# Nanobody mutations against a Pseudomonas leucine-responsive regulatory protein

Target, the leucine-responsive regulatory protein from Pseudomonas: MSETPCWRRLKRLEENGFISRYEAVLNKEALGYGIKAFVQLSVDAHTVEATRELEEKIKSHSGVFSFHNVTGDCDFIIQLICKNIDDYSFFIDKTLRDIPSIRKIKTFISLREITQNNHLNI

Starting nanobody, numbered sequentially along the chain: QVQLVESGGGLVQPGGSLRLSCAASGFTLSLYSINWYRQVPGQGLEWVTSIYTDGSTEYADSVKGRFTVSRDNPKSTVSLQMNSLKPEDTGVYYCMALLIGLVVELHWGQGTQVTVSS

Backbone model:
Amino acid sequence: MSETPCWRRLKRLEENGFISRYEAVLNKEALGYGIKAFVQLSVDAHTVEATRELEEKIKSHSGVFSFHNVTGDCDFIIQLICKNIDDYSFFIDKTLRDIPSIRKIKTFISLREITQNNHLNI
Amino acid sequence: QVQLVESGGGLVQPGGSLRLSCAASGFTLSLYSINWYRQVPGQGLEWVTSIYTDGSTEYADSVKGRFTVSRDNPKSTVSLQMNSLKPEDTGVYYCMALLIGLVVELHWGQGTQVTVSS
Repeated sequence: MSETPCWRRLKRLEENGFISRYEAVLNKEALGYGIKAFVQLSVDAHTVEATRELEEKIKSHSGVFSFHNVTGDCDFIIQLICKNIDDYSFFIDKTLRDIPSIRKIKTFISLREITQNNHLNI
Repeated sequence: QVQLVESGGGLVQPGGSLRLSCAASGFTLSLYSINWYRQVPGQGLEWVTSIYTDGSTEYADSVKGRFTVSRDNPKSTVSLQMNSLKPEDTGVYYCMALLIGLVVELHWGQGTQVTVSS
């Protein structure tokens, strides 16, 4: 009579490196966050050090859910989670204050999240 | 045609005062915050002060208590009163009009030189 409990199966996945971390999926509305925004930045940064400083300043903001250097018509895309429009405006204002090399900002507000797939389908 | 023009820069001795002006044309200034930046020799562009659409203000720590920003929306101008000037205040001063919406509008002036030297 041999049963492998669920916790032992999880432990083996952790030990084998298939599970790198655990995450909780938060109810952002219950926490008071009503807005998800996708913010595109175009920058005039001329050195590797200027780019690193820009990246550190942006990723330190608590509302930044993801931050990517991208190809195409802008340099970076930020996935920003905000409480309201005033919170968004504060983010933009502080970002421009801290990073004067930003030349253009374009934002898309998520109206409805149709799907989110944060895990591997194995 | 959207335009911002700074004026009022010049040479002044340490401890002196200058009043900068930022004049707007081609847009409704009352819809924009106005932000002053300076290009200091040997340093990058740094934020100095902001005045918002509701008239509230913010200042960098280095200028707090010495600089005062104000706006006159009917005249489409913003003023920066700079008192107790120091050599480290030397630089090119730019105003920037900012409208924060889904598209952010940034409009920069051409700058005015401020030199604080004995």

All structures here were computed, and the effect of each mutation was judged from the predicted interface rather than measured.

## Variant 1: V103→T

V103→T, in the nanobody's CDR3, left predicted affinity essentially unchanged. Valine had only grazed the target's I105, and threonine, which has nearly the same shape, did likewise. With so little contact, trading a methyl for a hydroxyl probably had little to act on. The starting design remained the parent.

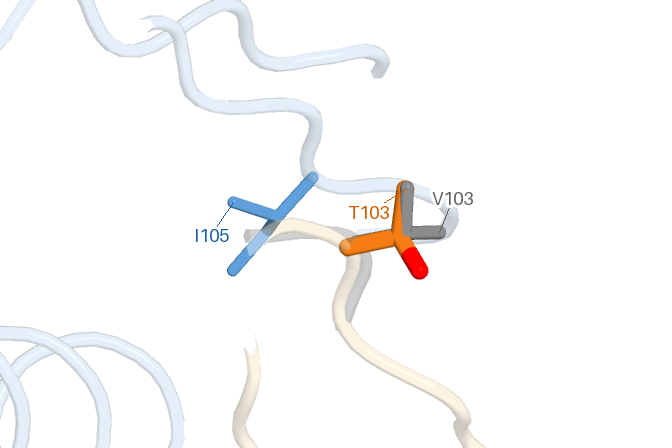
V103→T beside target I105, with the old side chain gray, the new one orange and the target's residues blue. Each close-up shows one of several predicted models, with close polar atoms joined by dashes; the text counts only contacts that most of the models share.

## Variant 2: Y52→V/L102→A

With Y52→V/L102→A, the modelled interaction got weaker. In CDR2, Y52 had rested against the target's D93 and hydrogen-bonded to D93 and R97, whereas the short, nonpolar valine made no lasting contact. In CDR3, L102 had formed a backbone hydrogen bond with target T107 and leaned on I109, but alanine merely brushed T107. The nanobody's I100 also lost touch with D93. Either mutation could explain the decline, and neither was kept.

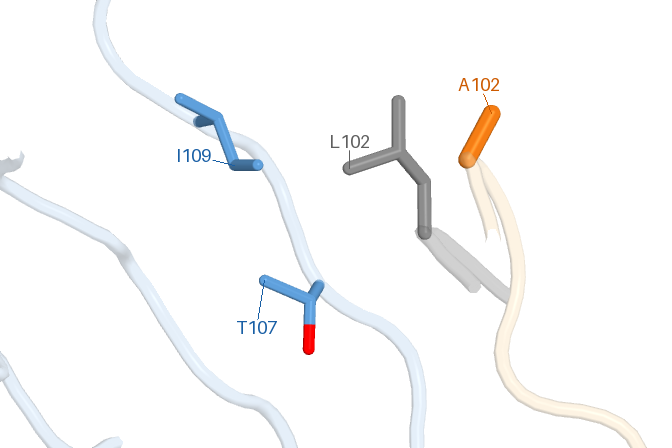
L102→A with target residues T107 and I109.

## Variant 3: Y52→R

Predicted affinity held about level with Y52→R. Arginine gave up the tyrosine's packing and hydrogen bonds but formed a salt bridge with the target's D93. The trade appeared roughly even, suggesting that this position did not strictly need a ring if another polar group could reach D93. The parent kept Y52.

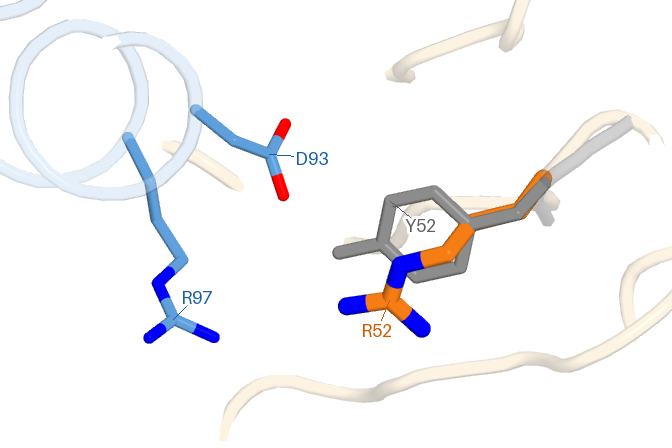
Y52→R with target residues D93 and R97.

## Variant 4: E58→D/V103→Q

E58→D/V103→Q increased predicted affinity. In CDR2, E58 had formed a salt bridge with the target's R97 while sitting close to the similarly charged D93. Aspartate, one methylene shorter, kept the bridge, nestled against R97 and no longer approached D93, which may have eased some repulsion. At nanobody position 103, a faint contact with target I105 gave way to a faint one with K106. The gain could not be assigned to either mutation alone, and the pair became the new parent.

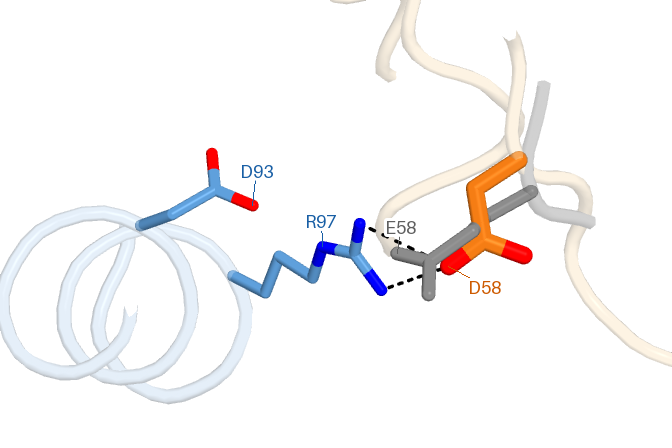
E58→D with target residues D93 and R97.

## Variant 5: Q103→V/V104→I

The modelled interaction became much weaker with Q103→V/V104→I, and the nanobody could no longer be placed reliably. In the parent, Q103 only skimmed the target's K106, while V104 sat against I92 on a target helix and I105 on the neighbouring strand. Valine at 103 had been tolerated in the starting design, so crowding by the larger isoleucine at 104 seemed the likelier cause. Both mutations were dropped.

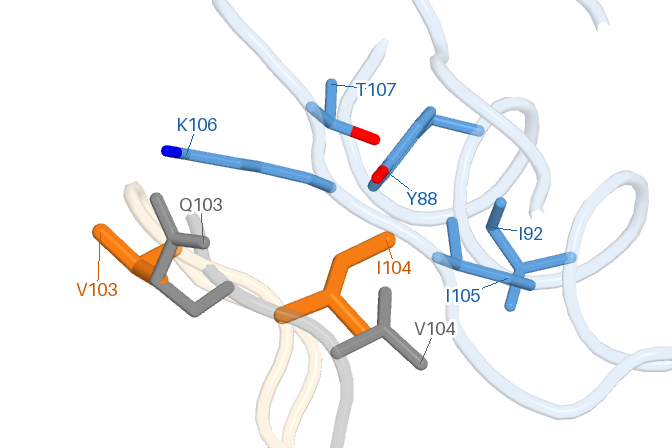
Q103→V/V104→I among target residues Y88, I92, I105, K106 and T107.

## Variant 6: L106→R

L106→R sharply decreased predicted affinity. This CDR3 leucine had lain against the target's L96, I102 and R103. No dependable binding arrangement emerged for the arginine, so its contacts were unknown. A long, positively charged side chain would plausibly be a poor match for two aliphatic residues and another arginine. The parent was unchanged.

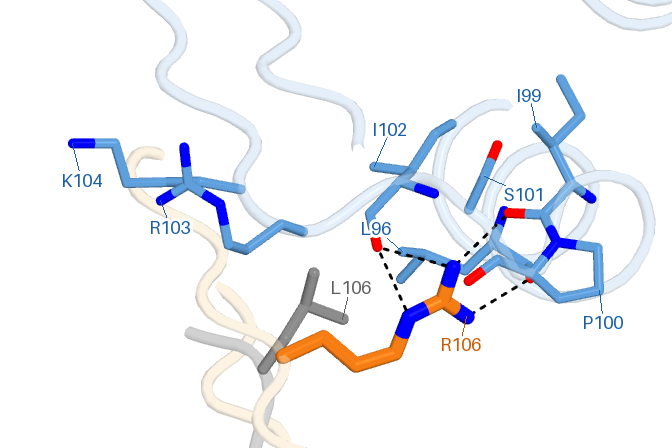
L106→R near target L96 and the stretch from I99 to K104.

## Variant 7: N35→G/D58→E

N35→G/D58→E made no appreciable difference to the modelled interaction. N35, in CDR1, had only a marginal contact with the target's D93, and glycine had no steady one. Glutamate at 58 retained the salt bridge to target R97 and brought its charge back near D93. Either acid therefore seemed workable, a reason not to give aspartate sole credit for variant 4, although N35→G might have masked a cost. The parent retained N35 and D58.

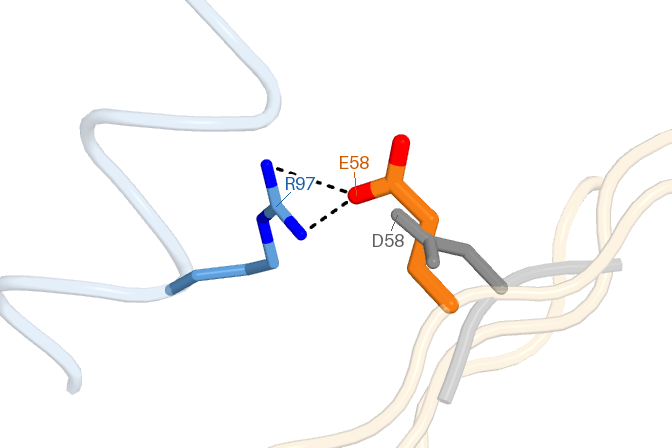
D58→E next to target R97.

## Variant 8: Q103→I/L106→N

Predicted affinity fell steeply with Q103→I/L106→N, and the position of the nanobody became uncertain. Its Q103 had contributed only a light touch on target K106, whereas its L106 had covered target L96, I102 and R103. Putting a small polar amide on that largely greasy surface was the more plausible problem, though the two mutations were not separated. Neither was carried forward.

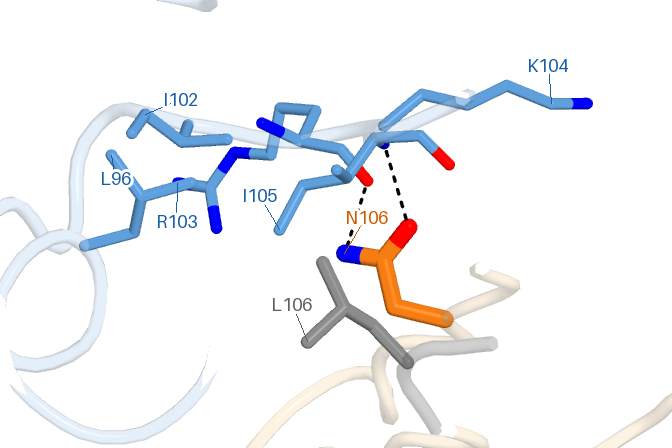
L106→N with target residues L96, I102, R103, K104 and I105.

## Variant 9: Y52→H/L98→P

Y52→H/L98→P made the modelled interaction far weaker, leaving no trustworthy structure for the complex. Histidine is shorter than tyrosine and might not have reproduced Y52's hydrogen bonds to target D93 and R97. L98, near the base of CDR3, had rested on the target's L96. Proline there removes a backbone NH and restricts the chain, so it could have distorted the loop. The parent stayed as it was.

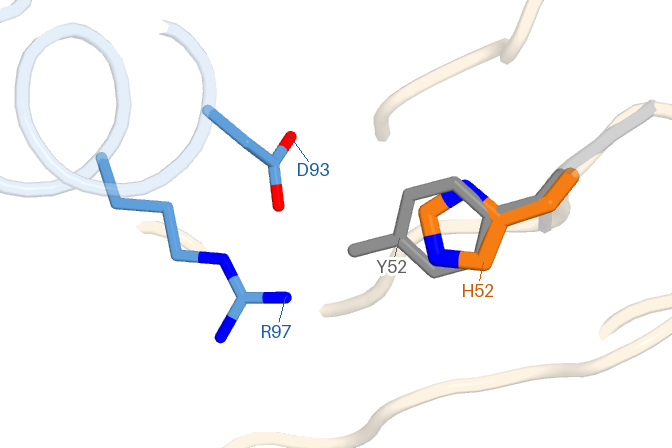
Y52→H near target D93 and R97, with the variant laid onto the parent's pose.

## Variant 10: V104→T

With V104→T, the modelled interaction got stronger. The parent's valine had touched the target's I92 and I105. Threonine lost the I92 contact but stayed against I105 and made a backbone hydrogen bond with it, as valine had in the starting design. Nearby, the nanobody's L102 gained packing against target T107.

Threonine is about the size of valine and is also β-branched, which favors an extended backbone. It may have let CDR3 lie more neatly along the target strand, although no contact of its hydroxyl explained the gain. This variant became the parent.

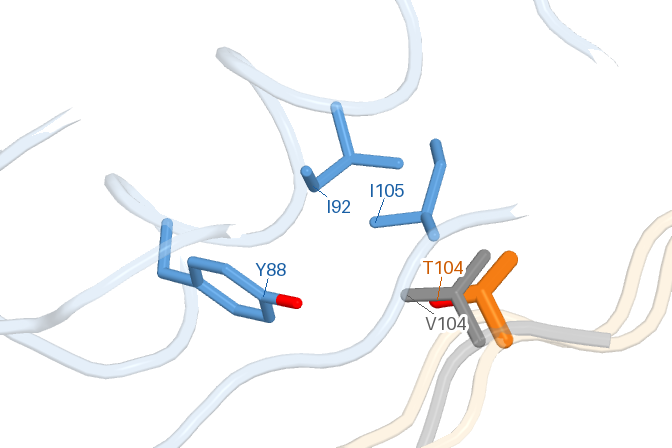
V104→T with target residues Y88, I92 and I105.

## Variant 11: L102→Y

L102→Y lowered predicted affinity. Tyrosine preserved the backbone hydrogen bond with the target's T107 but lost the leucine's packing against T107 and I109, and the nanobody's I100 slipped off target D93. The bigger side chain thus made less contact, perhaps because a flat, rigid ring could not settle onto these branched residues. L102 stayed.

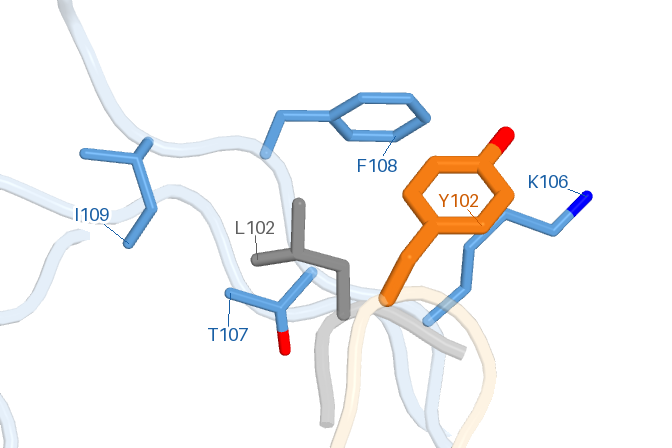
L102→Y along target residues K106, T107, F108 and I109.

## Variant 12: T104→I

A large decrease in predicted affinity followed T104→I. Isoleucine touched both I92 and I105 of the target, but the backbone hydrogen bond to I105 disappeared. So did the backbone hydrogen bonds from nanobody G101 to target Y88 and from nanobody L102 to target T107, along with I100's contact with D93. The extra bulk seemed to have pushed CDR3 off the strand, which would also account for variant 5. The parent kept T104.

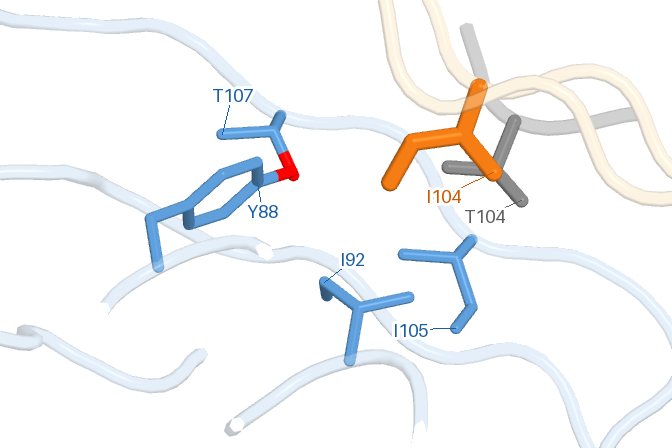
T104→I with target residues Y88, I92, I105 and T107.

## Variant 13: L102→Q/L106→W

L102→Q/L106→W greatly weakened the modelled interaction, and no convincing docked structure remained. In the parent, L102 had lain on the target's T107 and I109, and L106 on its L96 and R103. Glutamine made the first position polar, while tryptophan kept the second hydrophobic but may have been too large. Their separate effects could not be resolved, and both leucines were retained.

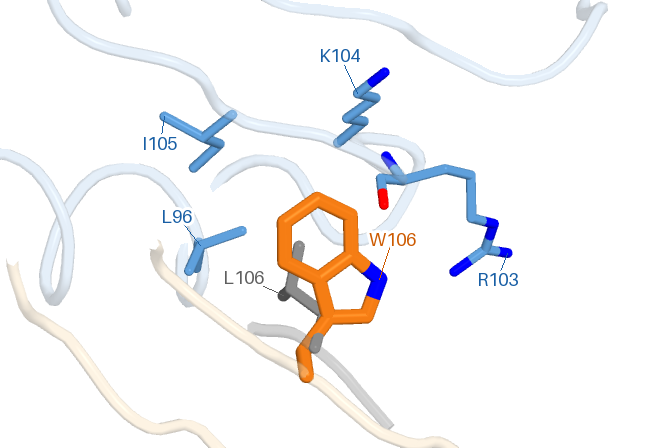
L106→W near target L96, R103, K104 and I105, with the variant superimposed on the parent's pose.

## Variant 14: Y52→F/L98→P

Predicted affinity dropped a long way with Y52→F/L98→P. Phenylalanine still lay against the target's D93 but, lacking a hydroxyl, made no hydrogen bond to D93 or R97. Proline still touched target L96. Elsewhere on the nanobody, S33 gained a hydrogen bond to D93, while D58 lost its packing against R97 and I100 its packing against D93.

Sharing L98→P with variant 9 made the proline a suspect, but both variants also removed the tyrosine hydroxyl. The pair was not kept.

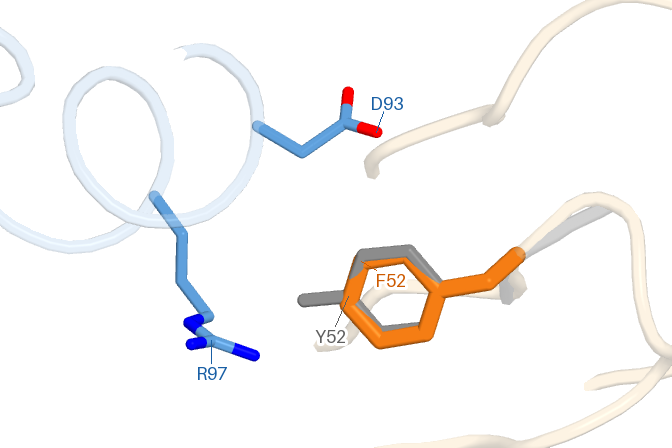
Y52→F near target D93 and R97, with the parent laid onto the variant's pose.

## Variant 15: T104→L

The modelled interaction was much weaker after T104→L, with no reliable placement of the nanobody. Threonine had fitted against the target's I105 while hydrogen-bonding to it through the backbone. Leucine, like isoleucine, is larger than valine or threonine, which supported the idea that space here was tight. T104 remained in the parent.

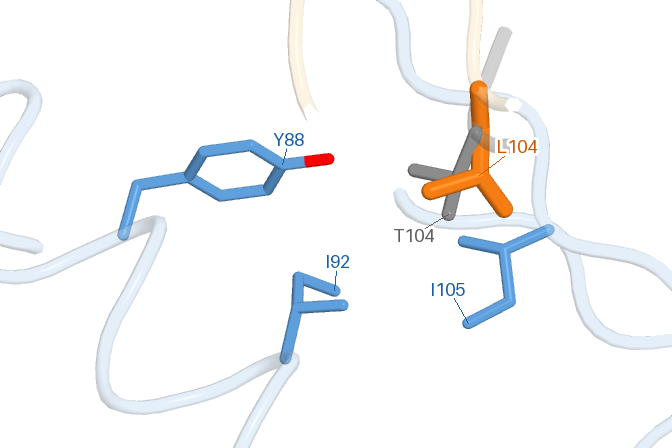
T104→L near target Y88, I92 and I105, with the variant overlaid on the parent's pose.

## Variant 16: I100→L

I100→L caused a steep decrease in predicted affinity. The CDR3 isoleucine had been seated against Y88, S89, I92 and D93 on the target helix, and with leucine the complex could not be modelled with confidence. The two side chains are equal in size but branch at different carbons, so shape or backbone preference probably mattered more than hydrophobicity. The mutation was discarded.

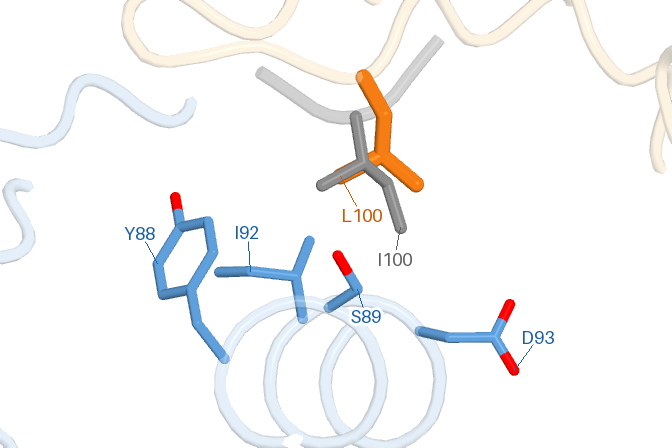
I100→L with target residues Y88, S89, I92 and D93.

## Variant 17: L102→G

L102→G left the modelled interaction far weaker. The backbone hydrogen bond to the target's T107 survived, but no side chain remained to cover T107 and I109. The nanobody also lost I100's contact with D93 and G101's hydrogen bond to Y88. Two consecutive glycines may have made the loop too flexible, adding to the cost of the missing packing. The parent kept its leucine.

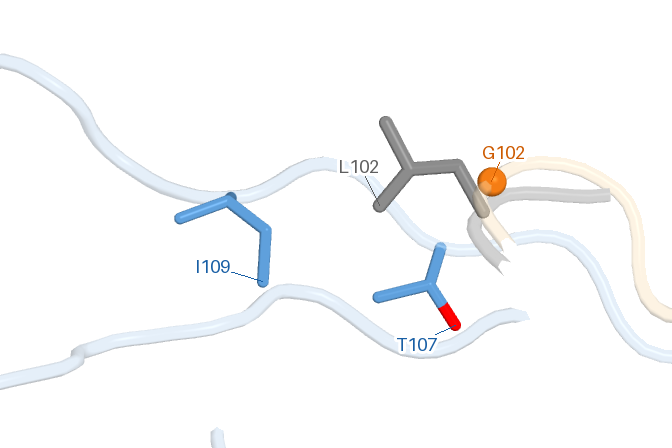
L102→G beside target T107 and I109.

## Variant 18: L106→I

Predicted affinity rose with L106→I. Leucine had contacted the target's L96 and R103, while isoleucine kept L96 and exchanged R103 for I105. The framework residue W108 also came to rest on target P100. Moving the branch point apparently directed the side chain toward a more hydrophobic partner without adding bulk. This variant became the parent.

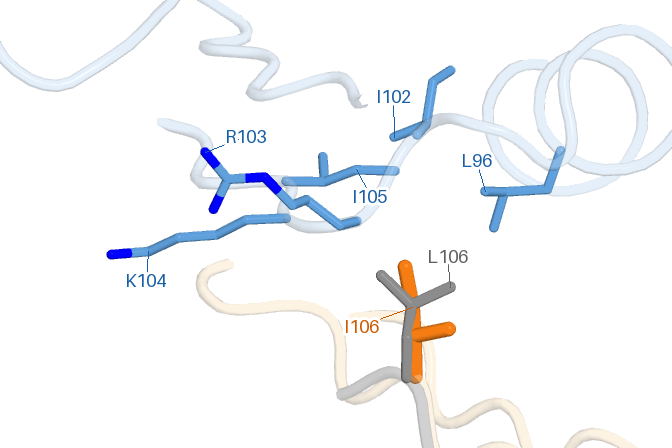
L106→I with target residues L96, I102, R103, K104 and I105.

## Variant 19: I100→L

On the parent carrying I106, I100→L again made the modelled interaction much weaker. Isoleucine had still been touching the target's Y88, S89, I92 and D93, and the leucine version once more gave no credible complex. The preference for isoleucine's shape therefore seemed to hold in both backgrounds, and I100 was kept.

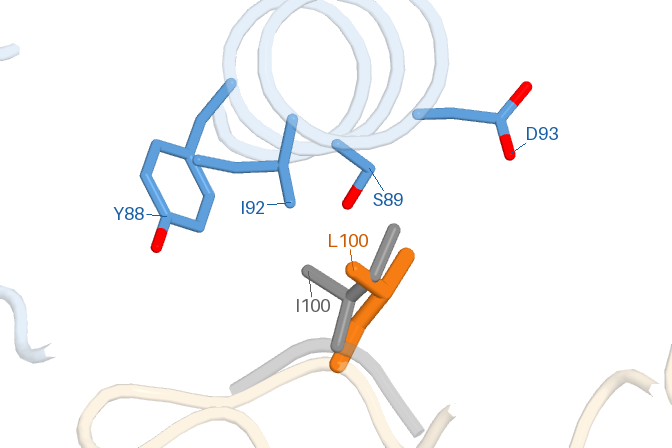
I100→L against the target's Y88, S89, I92 and D93.

## The resulting design

The best design was variant 18, carrying E58→D/V103→Q/V104→T/L106→I. Its predicted affinity was far higher than that of the start, although the modelled interface was only moderately confident.

Final sequence: QVQLVESGGGLVQPGGSLRLSCAASGFTLSLYSINWYRQVPGQGLEWVTSIYTDGSTDYADSVKGRFTVSRDNPKSTVSLQMNSLKPEDTGVYYCMALLIGLQTEIHWGQGTQVTVSS

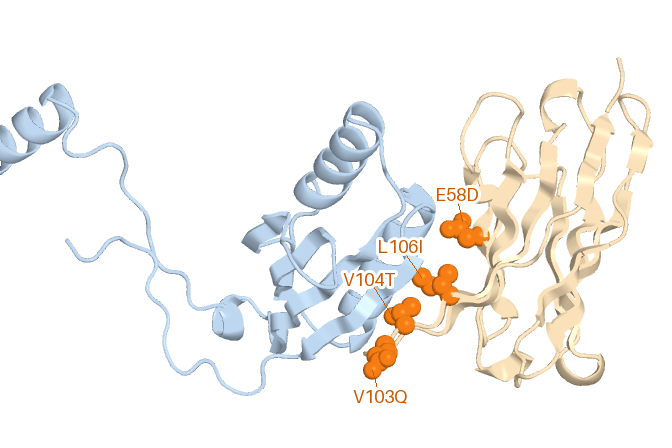
The whole final complex, with the target pale blue, the nanobody pale orange and the side chains that differ from the start as orange spheres.

## What the predictions favored for this target

The predictions favored a CDR3 running along the target strand, with backbone hydrogen bonds from nanobody L102 and T104 to target T107 and I105, and from G101 to Y88 on the helix. Side-chain fit was strict. Nanobody position 100 needed isoleucine rather than leucine against that helix. Position 102 did best with leucine over T107 and I109. Position 104 called for a small β-branched residue, threonine ahead of valine, and position 106 for a medium aliphatic one, isoleucine ahead of leucine. Position 103 made little contact and accepted valine, threonine or glutamine.

At the target's charged D93 and R97, the models favored polar partners: tyrosine or arginine at nanobody position 52, and an acid at 58 to pair with R97. Nanobody L98 covered target L96. Among framework residues, none of which was varied, Y37 hydrogen-bonded to the L96 backbone, Y37 and W47 lay against R97, and Y37, L45 and W108 against target P100.

The nanobody changes to avoid, by these predictions, were isoleucine or leucine at 104, leucine at 100, glycine or tyrosine at 102, and arginine at 106. Proline at 98, alanine or glutamine at 102, asparagine or tryptophan at 106, and valine, histidine or phenylalanine at 52 were also suspect, though each was seen only alongside a second mutation.